# Mutating a nanobody against a Bet v I/Major latex protein domain

The target was a Bet v I/Major latex protein domain-containing protein from Spirodela intermedia.

Target sequence: MGKKGKMEVEVEVKSSAERFWSAIAESTELFPKALPQQFKSIRTLEGDGKSPGSLRLIQYAPGTPVVTFTKERIETMDEAGKTVSYSVVGGEMASFYSTFKATLRVAAAKKDDEEEEGALVTWAVEYEEKAPHEALDPALFTHAAAQTFRELDAYLLKN

Starting nanobody, numbered sequentially along the chain: QVQLQESGGGLVQAGGSLRLSCTASGRTFGIHLMGWFRQAPGKEREFVATVDDDGDLIDYADSVKGRFTISRDNAKNTVYLQMNSLKPEDTAVYYCAARDLSGARRGTPTDYWGQGTQVTVSS

Modelled complex:
């Protein structure tokens, strides 16, 4: 009954992979401070907010185009590979999706004529829709993710 | 189609307490966030408090923190606002609100509002 799907976005950033990954790994504390127009708060409900098994409550700022809040469980954390995966397990999305698992990877990238190394950020989702509700437009998620990564990069370059 | 019915308003002396209730009925399956707003005469409607269906997300306006407590009884589809240490500045019509994302395909959720209940705090 529920339709399965995938979506993905890749964003080139100017920050190094190490610095961008460090910001992702500390997102519970950093994102509301660095990106207050997108994140009102992020709170840890279970665990330490960083390790697999942690459950986080993400409250988005007013006017955010997709949802008002989500609950996310961290599934895997690979520090060496700069890769984290998490599932949306609560909030408004739970009416529309039976599974929604995102994987975020940060890889070093160097352009041919650039002296400074940047990074490539890949955000990929596997989901299953929950009948009888229509899913939200996948493009809303990929646009929101890309915007977050670009604005985080801008923050990191200035701070 | 969601209907919200408030109750519990009234006249109270400064320093007193009131408990507001709001019961939701109809197609409530997409309602994960309920809350309260208020509107004083000549002012814009302002946020007071909100709570999600699990009680994990609870938020208050700065002006009511520590005095008001929001809670929810999902078995009764009812949200409550316990208002303590009331001040004349709390005088307003209090509106129950619920947000439904089932129509948010374009990123615009539907908000439902009750008819409002008057709270008057005398000095």
């Amino acid at each position: 009954m529920g339709k399965k799907g995938k979506m993905e976005v890749e964003v080139e950033v100017k920050s190094s992979a190490e610095r961008f990954w460090s910001a992702i790994a500390e997102s519970t504390e950093l994102f509301p401070k660095a990106l207050p127009q997108q994140f009102k708060s992020i709170r840890t409900l279970e665990g330490d907010g960083k390790s697999p098994g942690s459950l986080r409550l993400i409250q988005y700022a007013p006017g955010t185009p997709v949802v008002t809040f989500t609950k996310e469980r961290i599934e895997t954390m690979d520090e060496a590979g700069k890769t984290v995966s998490y599932s949306v397990v609560g909030g408004e999305m739970a009416s529309f999706y039976s599974t929604f698992k995102a994987t975020l990877r940060v890889a070093a990238a160097k352009k041919d004529d650039e002296e400074e190394e940047g990074a490539l950020v890949t955000w990929a989702v596997e989901y299953e829709e929950k009948a009888p509700h229509e899913a939200l437009d996948p493009a809303l998620f990929t646009h929101a993710a890309a915007q977050t990564f670009r604005e985080l990069d801008a923050y990191l370059l200035k701070n | 189609q969601v209907q919200l019915q408030e109750s519990g308003g009234g006249l109270v002396q400064a320093g007193g307490s009131l408990r507001l209730s709001c019961t939701a009925s109809g197609r409530t399956f997409g309602i994960h966030l309920m809350g309260w707003f208020r509107q004083a005469p000549g002012k814009e409607r302002e946020f007071v408090a909100t709570v999600d269906d699990d009680g994990d997300l609870i938020d208050y306006a700065d002006s009511v923190k520590g005095r008001f407590t929001i809670s929810r009884d999902n078995a009764k589809n009812t949200v409550y606002l316990q208002m303590n240490s009331l001040k004349p500045e709390d005088t307003a019509v209090y509106y129950c609100a619920a947000r439904d994302l089932s129509g948010a395909r374009r990123g615009t959720p539907t908000d439902y509002w009750g008819q409002g209940t008057q709270v008057t705090v005398s000095s």

All structures and binding changes here came from a computational model judging predicted interfaces, and none was measured.

## Round 1: Asp54Ala/Ser102Trp

The binder's Asp54, in CDR2, formed a salt bridge with target Lys71, while Ser102, in CDR3, grazed target Phe96. The calculation strongly disfavored the pair against the starting design, which remained the incumbent. The variant could not be placed reliably on the target. Alanine removed a complementary charge and tryptophan added considerable bulk, so either could have been responsible.

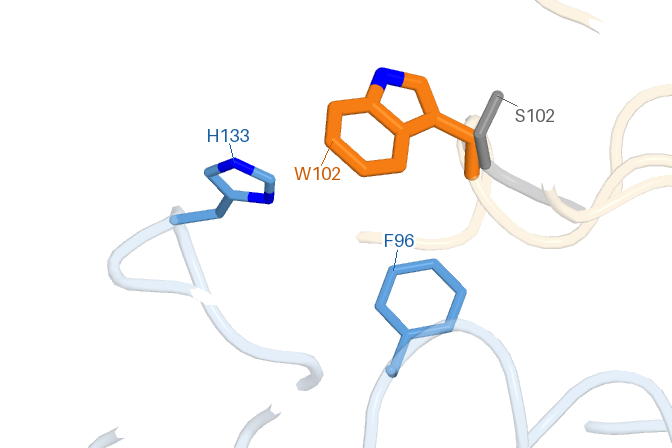
Ser102Trp beside target Phe96 and His133, with the old side chain gray, the new one orange and target residues blue. These views use one predicted model apiece and draw its polar contacts as dashes; the text goes by what most predictions agree on, which may be fewer bonds.

## Round 2: Asp52Ile/Ile58Tyr

Both mutations fell in CDR2, where Asp52 lay against target Phe69 and paired with target Lys71, and Ile58 had no lasting contact. This variant was heavily disfavored and was dropped. Its binding mode was uncertain. Isoleucine might suit an aromatic neighbor but cannot balance a lysine's charge, a plausible cost, although the tyrosine may also have contributed.

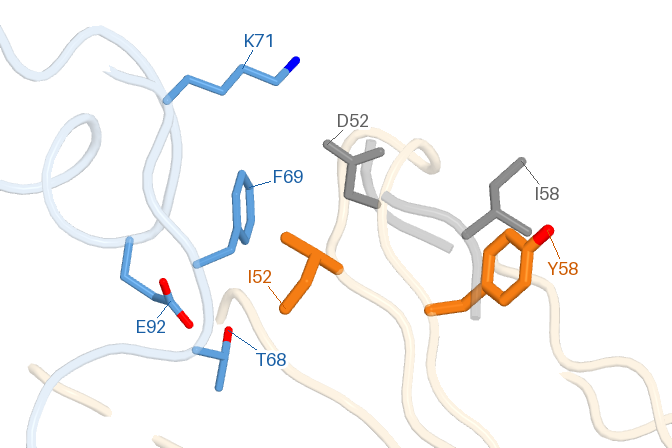
Asp52Ile/Ile58Tyr with target Thr68, Phe69, Lys71 and Glu92.

## Round 3: Arg106Gly/Asp111Ile

Neither Arg106 nor Asp111, both in CDR3, touched the target consistently. The calculation favored their replacement, and the variant became the incumbent. Gly106 brushed target Leu140, Ile111 made no stable contact, and the binder's Arg99 gained a salt bridge with target Glu92. The benefit was probably indirect: removing these charged side chains may have let the loop settle differently.

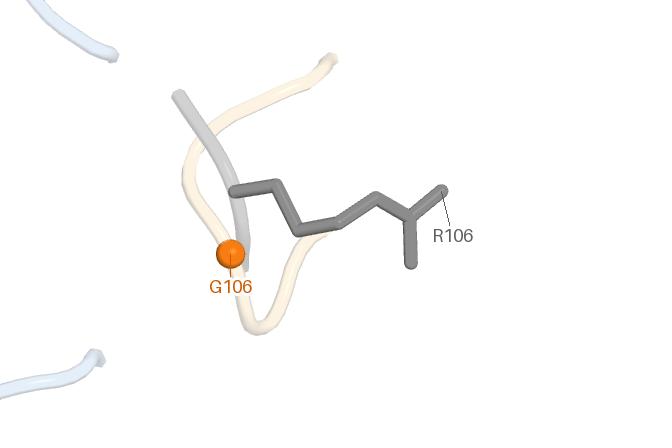
Arg106Gly, with no target residue near enough to be drawn.

## Round 4: Leu33Asp/Leu101Pro

Leu33, in CDR1, rested on target Thr68 and Phe69. Leu101, in CDR3, nestled among target Val66, Val67, Glu92 and Phe96. The double mutation was strongly disfavored, leaving the incumbent in place. No dependable complex emerged. Aspartate brought charge to a largely nonpolar contact, and proline shortened a side chain while restricting the backbone, so both were plausible liabilities.

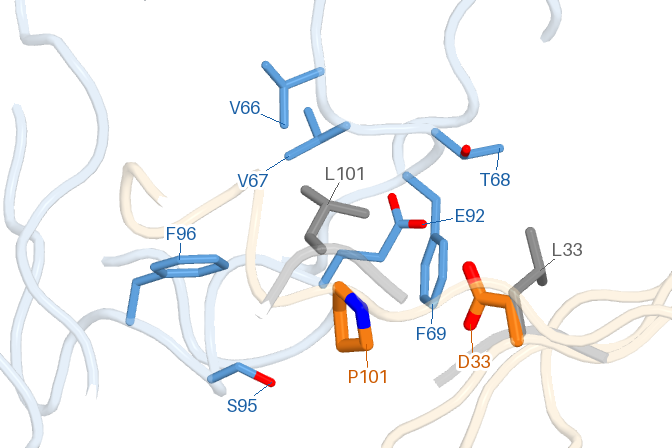
Leu33Asp/Leu101Pro laid onto the earlier design's pose, near target Val66, Val67, Thr68, Phe69, Glu92 and Phe96.

## Round 5: Phe29Ser/Arg105Lys

Phe29, in CDR1, lightly touched target Ser95 and His133, and Arg105, in CDR3, formed a salt bridge with target Glu134. The calculation was about indifferent to the pair, so the incumbent stayed. Ser29 still skimmed target Ser95, but Lys105 held no regular contact. Apparently neither the aromatic ring nor that salt bridge was essential in this design.

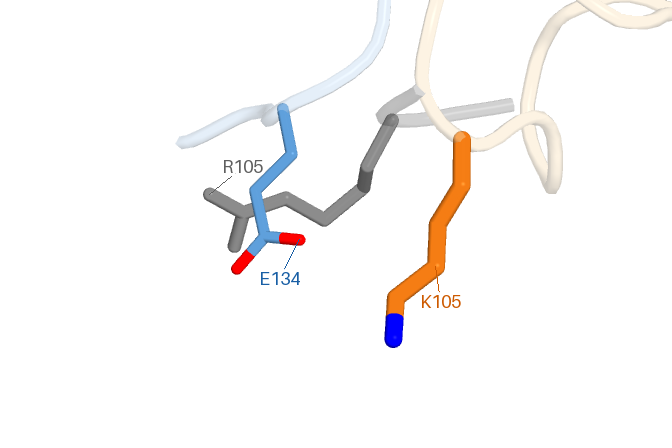
Arg105Lys and target Glu134, with the old binder laid onto the new pose.

## Round 6: His32Ser/Leu101Phe

His32, in CDR1, leaned on target Glu92 and hydrogen-bonded to target Ser95, while Leu101 occupied the patch around target Val67 and Phe96. The calculation disfavored this combination by a wide margin, and it was discarded. Its position on the target was unresolved. Serine may have been too short to replace histidine, and phenylalanine may have fitted the leucine's site poorly.

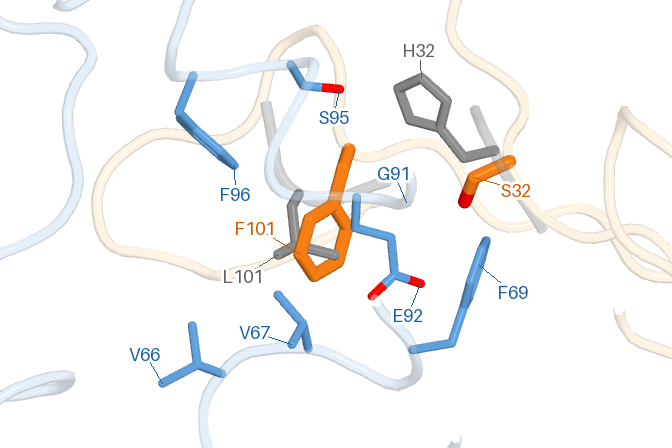
His32Ser/Leu101Phe with target Val66, Val67, Glu92, Ser95 and Phe96.

## Round 7: Asp56Glu/Leu101Phe

Leu101Phe returned alongside a CDR2 mutation. Asp56 packed against target Leu45 and Lys71, formed a salt bridge with that lysine, and hydrogen-bonded through its backbone to target Arg43. The variant was strongly disfavored and was not kept.

Glu56 preserved the polar interactions but lost the packing. Phe101 retained target Val67, Glu92 and Phe96 but lost Val66, while the binder's His32 gained contact with target Gly91. Conserving charge and hydrophobicity was not enough, perhaps because these sites also required a particular shape.

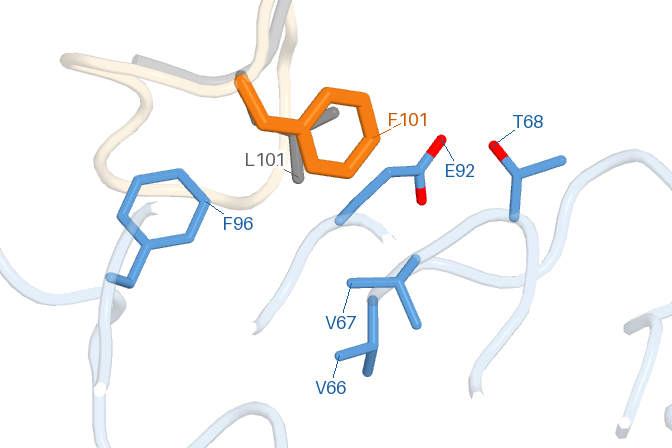
Leu101Phe among target Val66, Val67, Thr68, Glu92 and Phe96.

## Round 8: Leu33Phe/Arg105Lys

This round enlarged Leu33, which sat on target Thr68 and Phe69, and again replaced Arg105, the partner of target Glu134. Sharply disfavored by the calculation, the variant left the incumbent standing. It had no credible placement. Because Arg105Lys had been tolerated in round 5, albeit with another partner, suspicion fell mainly on the bulkier ring at position 33.

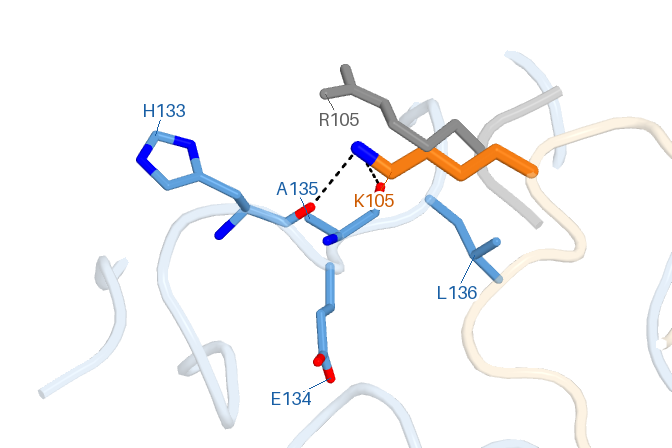
Arg105Lys near target His133, Glu134, Ala135 and Leu136.

## Round 9: Asp56Tyr/Arg105Ser

Both original residues formed salt bridges, Asp56 with target Lys71 and Arg105 with target Glu134. The calculation strongly disfavored the replacements, and neither was retained. The complex could not be modelled with confidence. Since the Glu134 bridge had seemed dispensable in round 5, the likelier problem was exchanging the compact, charged Asp56 for a large neutral ring.

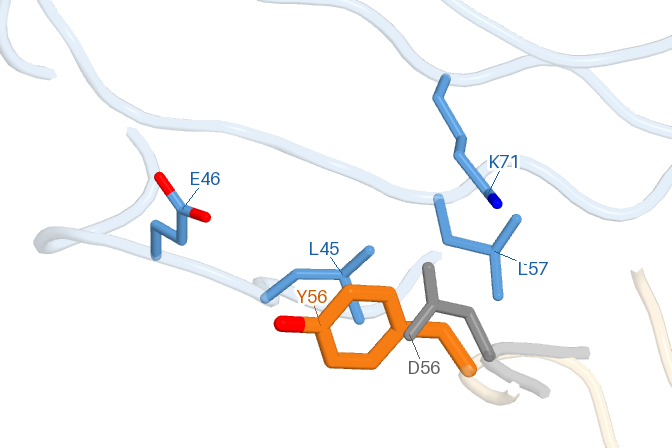
Asp56Tyr with target Leu45, Glu46, Leu57 and Lys71.

## Round 10: Gly30Lys/Leu57Val

Gly30, in CDR1, just reached target Ser95. The binder's Leu57, in CDR2, lay across the target's own Leu57, Gln59 and Phe69. This pair was heavily disfavored and was set aside. No trustworthy arrangement was found. Valine may have been too short to cover those strand residues, or the long, charged lysine may have disturbed CDR1.

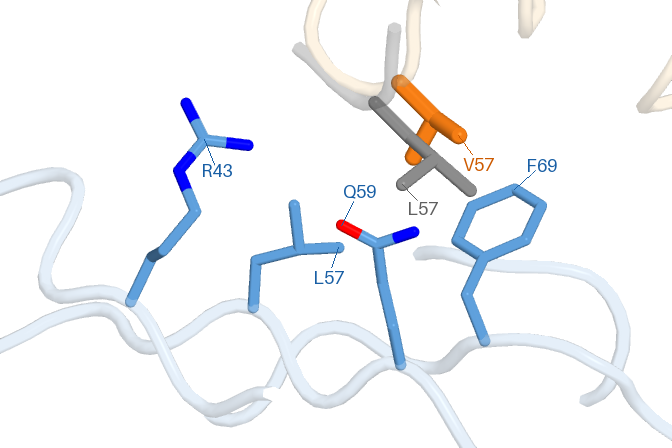
The binder's Leu57Val facing target Arg43, Leu57, Gln59 and Phe69.

## Round 11: Leu33Asn/Ser102Asn

In the incumbent, Leu33 contacted target Thr68 and Phe69, and the backbone of Ser102 hydrogen-bonded to target His133. The calculation strongly disfavored the asparagines, so the incumbent held. Asn33 stayed against target Phe69 and formed a hydrogen bond to Thr68, whereas Asn102 only grazed target Phe96 and His133. The new hydrogen bond probably could not repay the lost one together with the loss of leucine's nonpolar surface.

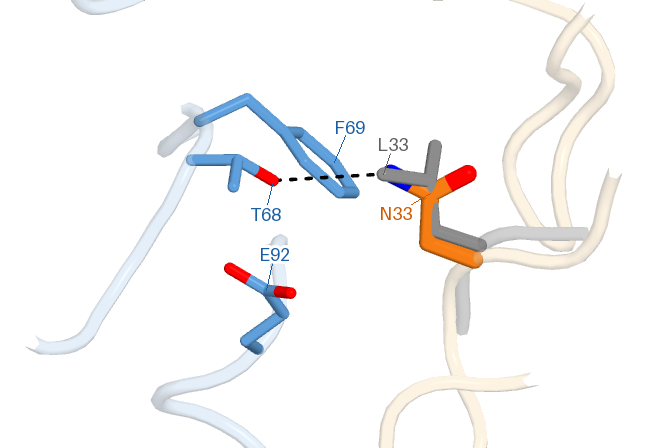
Leu33Asn beside target Thr68, Phe69 and Glu92.

## Round 12: His32Phe/Thr108Val

His32 touched target Glu92 and hydrogen-bonded to target Ser95, while Thr108, in CDR3, had no persistent partner. The variant was disfavored by a large margin and went no further. Its orientation on the target was unclear. Phenylalanine kept a ring but lacked histidine's hydrogen-bonding nitrogens, which may have mattered, though an effect of valine on CDR3 could not be excluded.

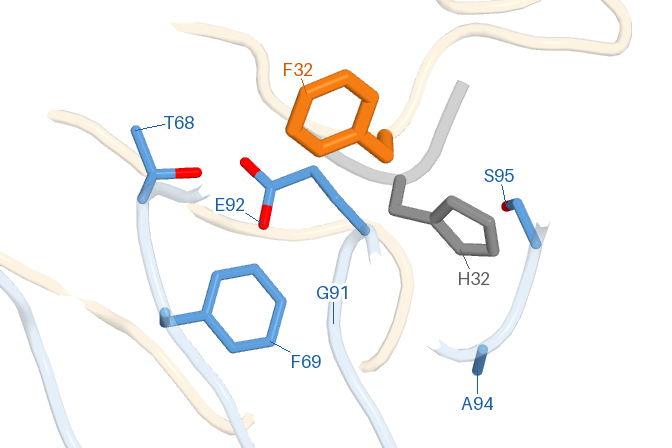
His32Phe with target Phe69, Gly91, Glu92 and Ser95.

## Round 13: Asp100Ala/Pro109Ala

Asp100 and Pro109 lay in CDR3 without sustained target contacts. The double alanine variant was favored by the calculation and took over as the incumbent. Ala100 still had no regular partner, and Ala109 lightly touched target Val66. In CDR1, however, Phe29 now packed against target Ser95 and Phe96, and His32 against target Gly91. Removing a charge and a rigid proline may have eased CDR3 and let the neighboring loop seat more closely.

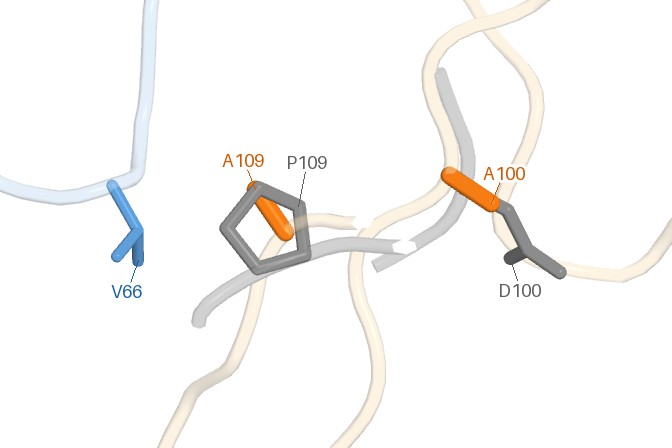
Asp100Ala/Pro109Ala with target Val66.

## Round 14: Leu33Phe/Asp54Glu

Leu33 now rested on target Phe69, and Asp54 still paired with target Lys71. The calculation strongly disfavored enlarging them, and the incumbent was unchanged. Both new residues kept those contacts, and the binder's Arg27 gained a salt bridge with target Glu134. However, the binder's Asp59 lost its hydrogen bond to target Gln59, and its Arg99 came away from target Thr68. The extra bulk may have shifted the surrounding interface.

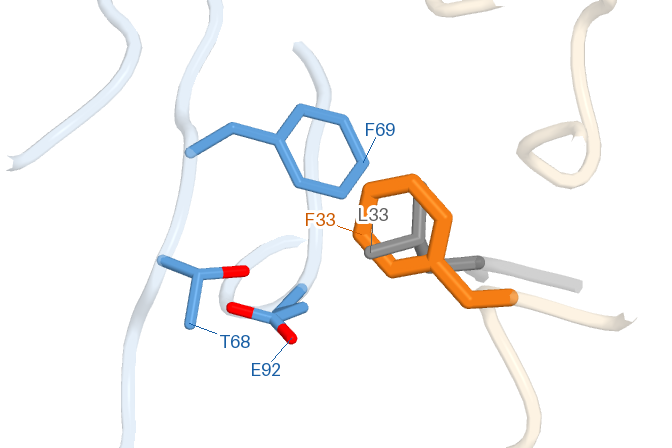
Leu33Phe near target Thr68, Phe69 and Glu92.

## Round 15: Gly30Ser/Arg99Trp

Gly30 made only a glancing contact with target Ser95. Arg99, in CDR3, lay against target Thr68, hydrogen-bonded to the backbone of target Val66 and formed a salt bridge with target Glu92. The calculation favored the pair, making this the new incumbent.

Ser30 packed against target Phe96, and Trp99 kept the Thr68 contact without arginine's polar interactions. In CDR1, Arg27 gained a salt bridge with target Glu134, the Phe29 backbone hydrogen-bonded to target Ser95, and His32 hydrogen-bonded to the backbone of target Gly91. The binder's Gly106 lost a backbone hydrogen bond with target Asp137. A better-seated CDR1 plausibly outweighed the losses, although neither mutation could be credited alone.

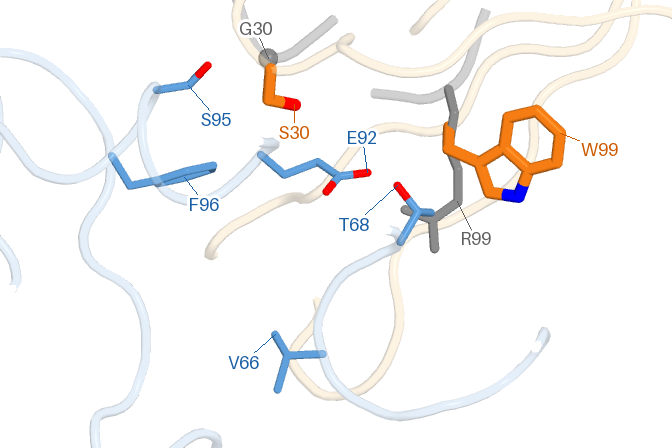
Gly30Ser/Arg99Trp with target Val66, Thr68, Glu92, Ser95 and Phe96.

## Round 16: Asp54Ile/Gly107Ala

Asp54 held its salt bridge with target Lys71, and Gly107, in CDR3, skimmed target Pro65, Val66 and Leu140. This variant was strongly disfavored and was not carried forward. Ile54 only grazed the lysine, Ala107 retained just the light Leu140 contact, and the binder's Thr108 moved from target Gly63 to Pro65. The missing charge and a displaced CDR3 were both possible causes.

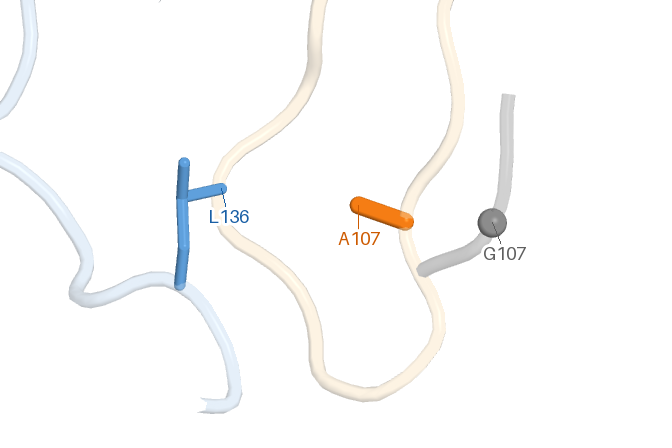
Gly107Ala near target Leu136, with the old binder laid onto the new pose.

## Round 17: His32Asn/Thr108Val

By now His32 packed against target Phe69, Gly91 and Glu92, hydrogen-bonding to Ser95 and the Gly91 backbone. Thr108 rested on target Gly63. The calculation heavily disfavored the pair, and the incumbent remained. No reliable binding mode was obtained. Asparagine could form hydrogen bonds but lacked a ring, suggesting that this site needed both, although Thr108Val again clouded the comparison.

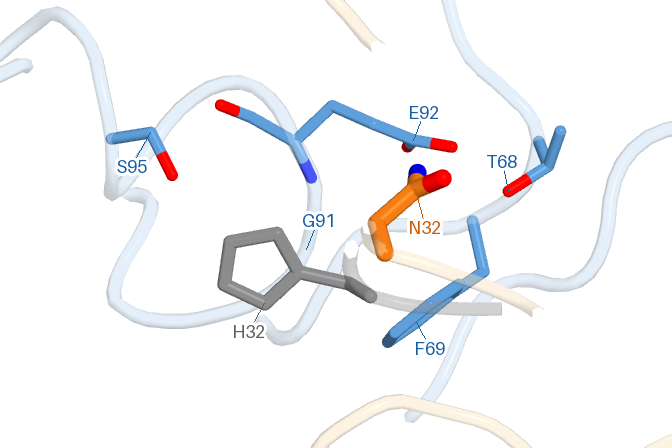
His32Asn laid onto the earlier design's pose, with target Phe69, Gly91, Glu92 and Ser95.

## The resulting design

The best design came from round 15 and carried Gly30Ser/Arg99Trp/Asp100Ala/Arg106Gly/Pro109Ala/Asp111Ile. The calculation strongly favored it over the starting nanobody, and its interface was predicted with confidence.

Final sequence: QVQLQESGGGLVQAGGSLRLSCTASGRTFSIHLMGWFRQAPGKEREFVATVDDDGDLIDYADSVKGRFTISRDNAKNTVYLQMNSLKPEDTAVYYCAAWALSGARGGTATIYWGQGTQVTVSS

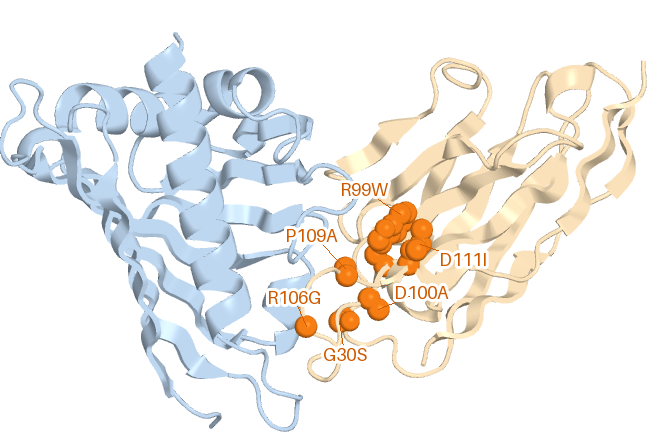
The whole final complex, with the target pale blue, the binder pale orange and side chains that differ from the start as orange spheres.

## What this target wants from a binder

The predictions favored short acidic side chains in CDR2, with Asp52, Asp54 and Asp56 around target Lys71 and Asp59 facing target Lys40. They also favored medium-sized aliphatic residues: Leu33 by target Thr68, the binder's Leu57 on target Leu57, Gln59 and Phe69, and Leu101 by target Val66 and Phe96. At binder position 32, they preferred histidine, which combined packing with hydrogen bonds to target Gly91 and Ser95.

Predicted gains came from around this core, mostly through small, uncharged residues in CDR3, with Ser30 against target Phe96 and Trp99 against target Thr68. The salt bridges made by the binder's Arg99 and Arg105 appeared expendable.

Mutations always came in pairs, so individual preferences remained inferences. With that caveat, the predictions argued against neutralizing or lengthening the aspartates around target Lys71, replacing His32, or making the core leucines polar, shorter or aromatic.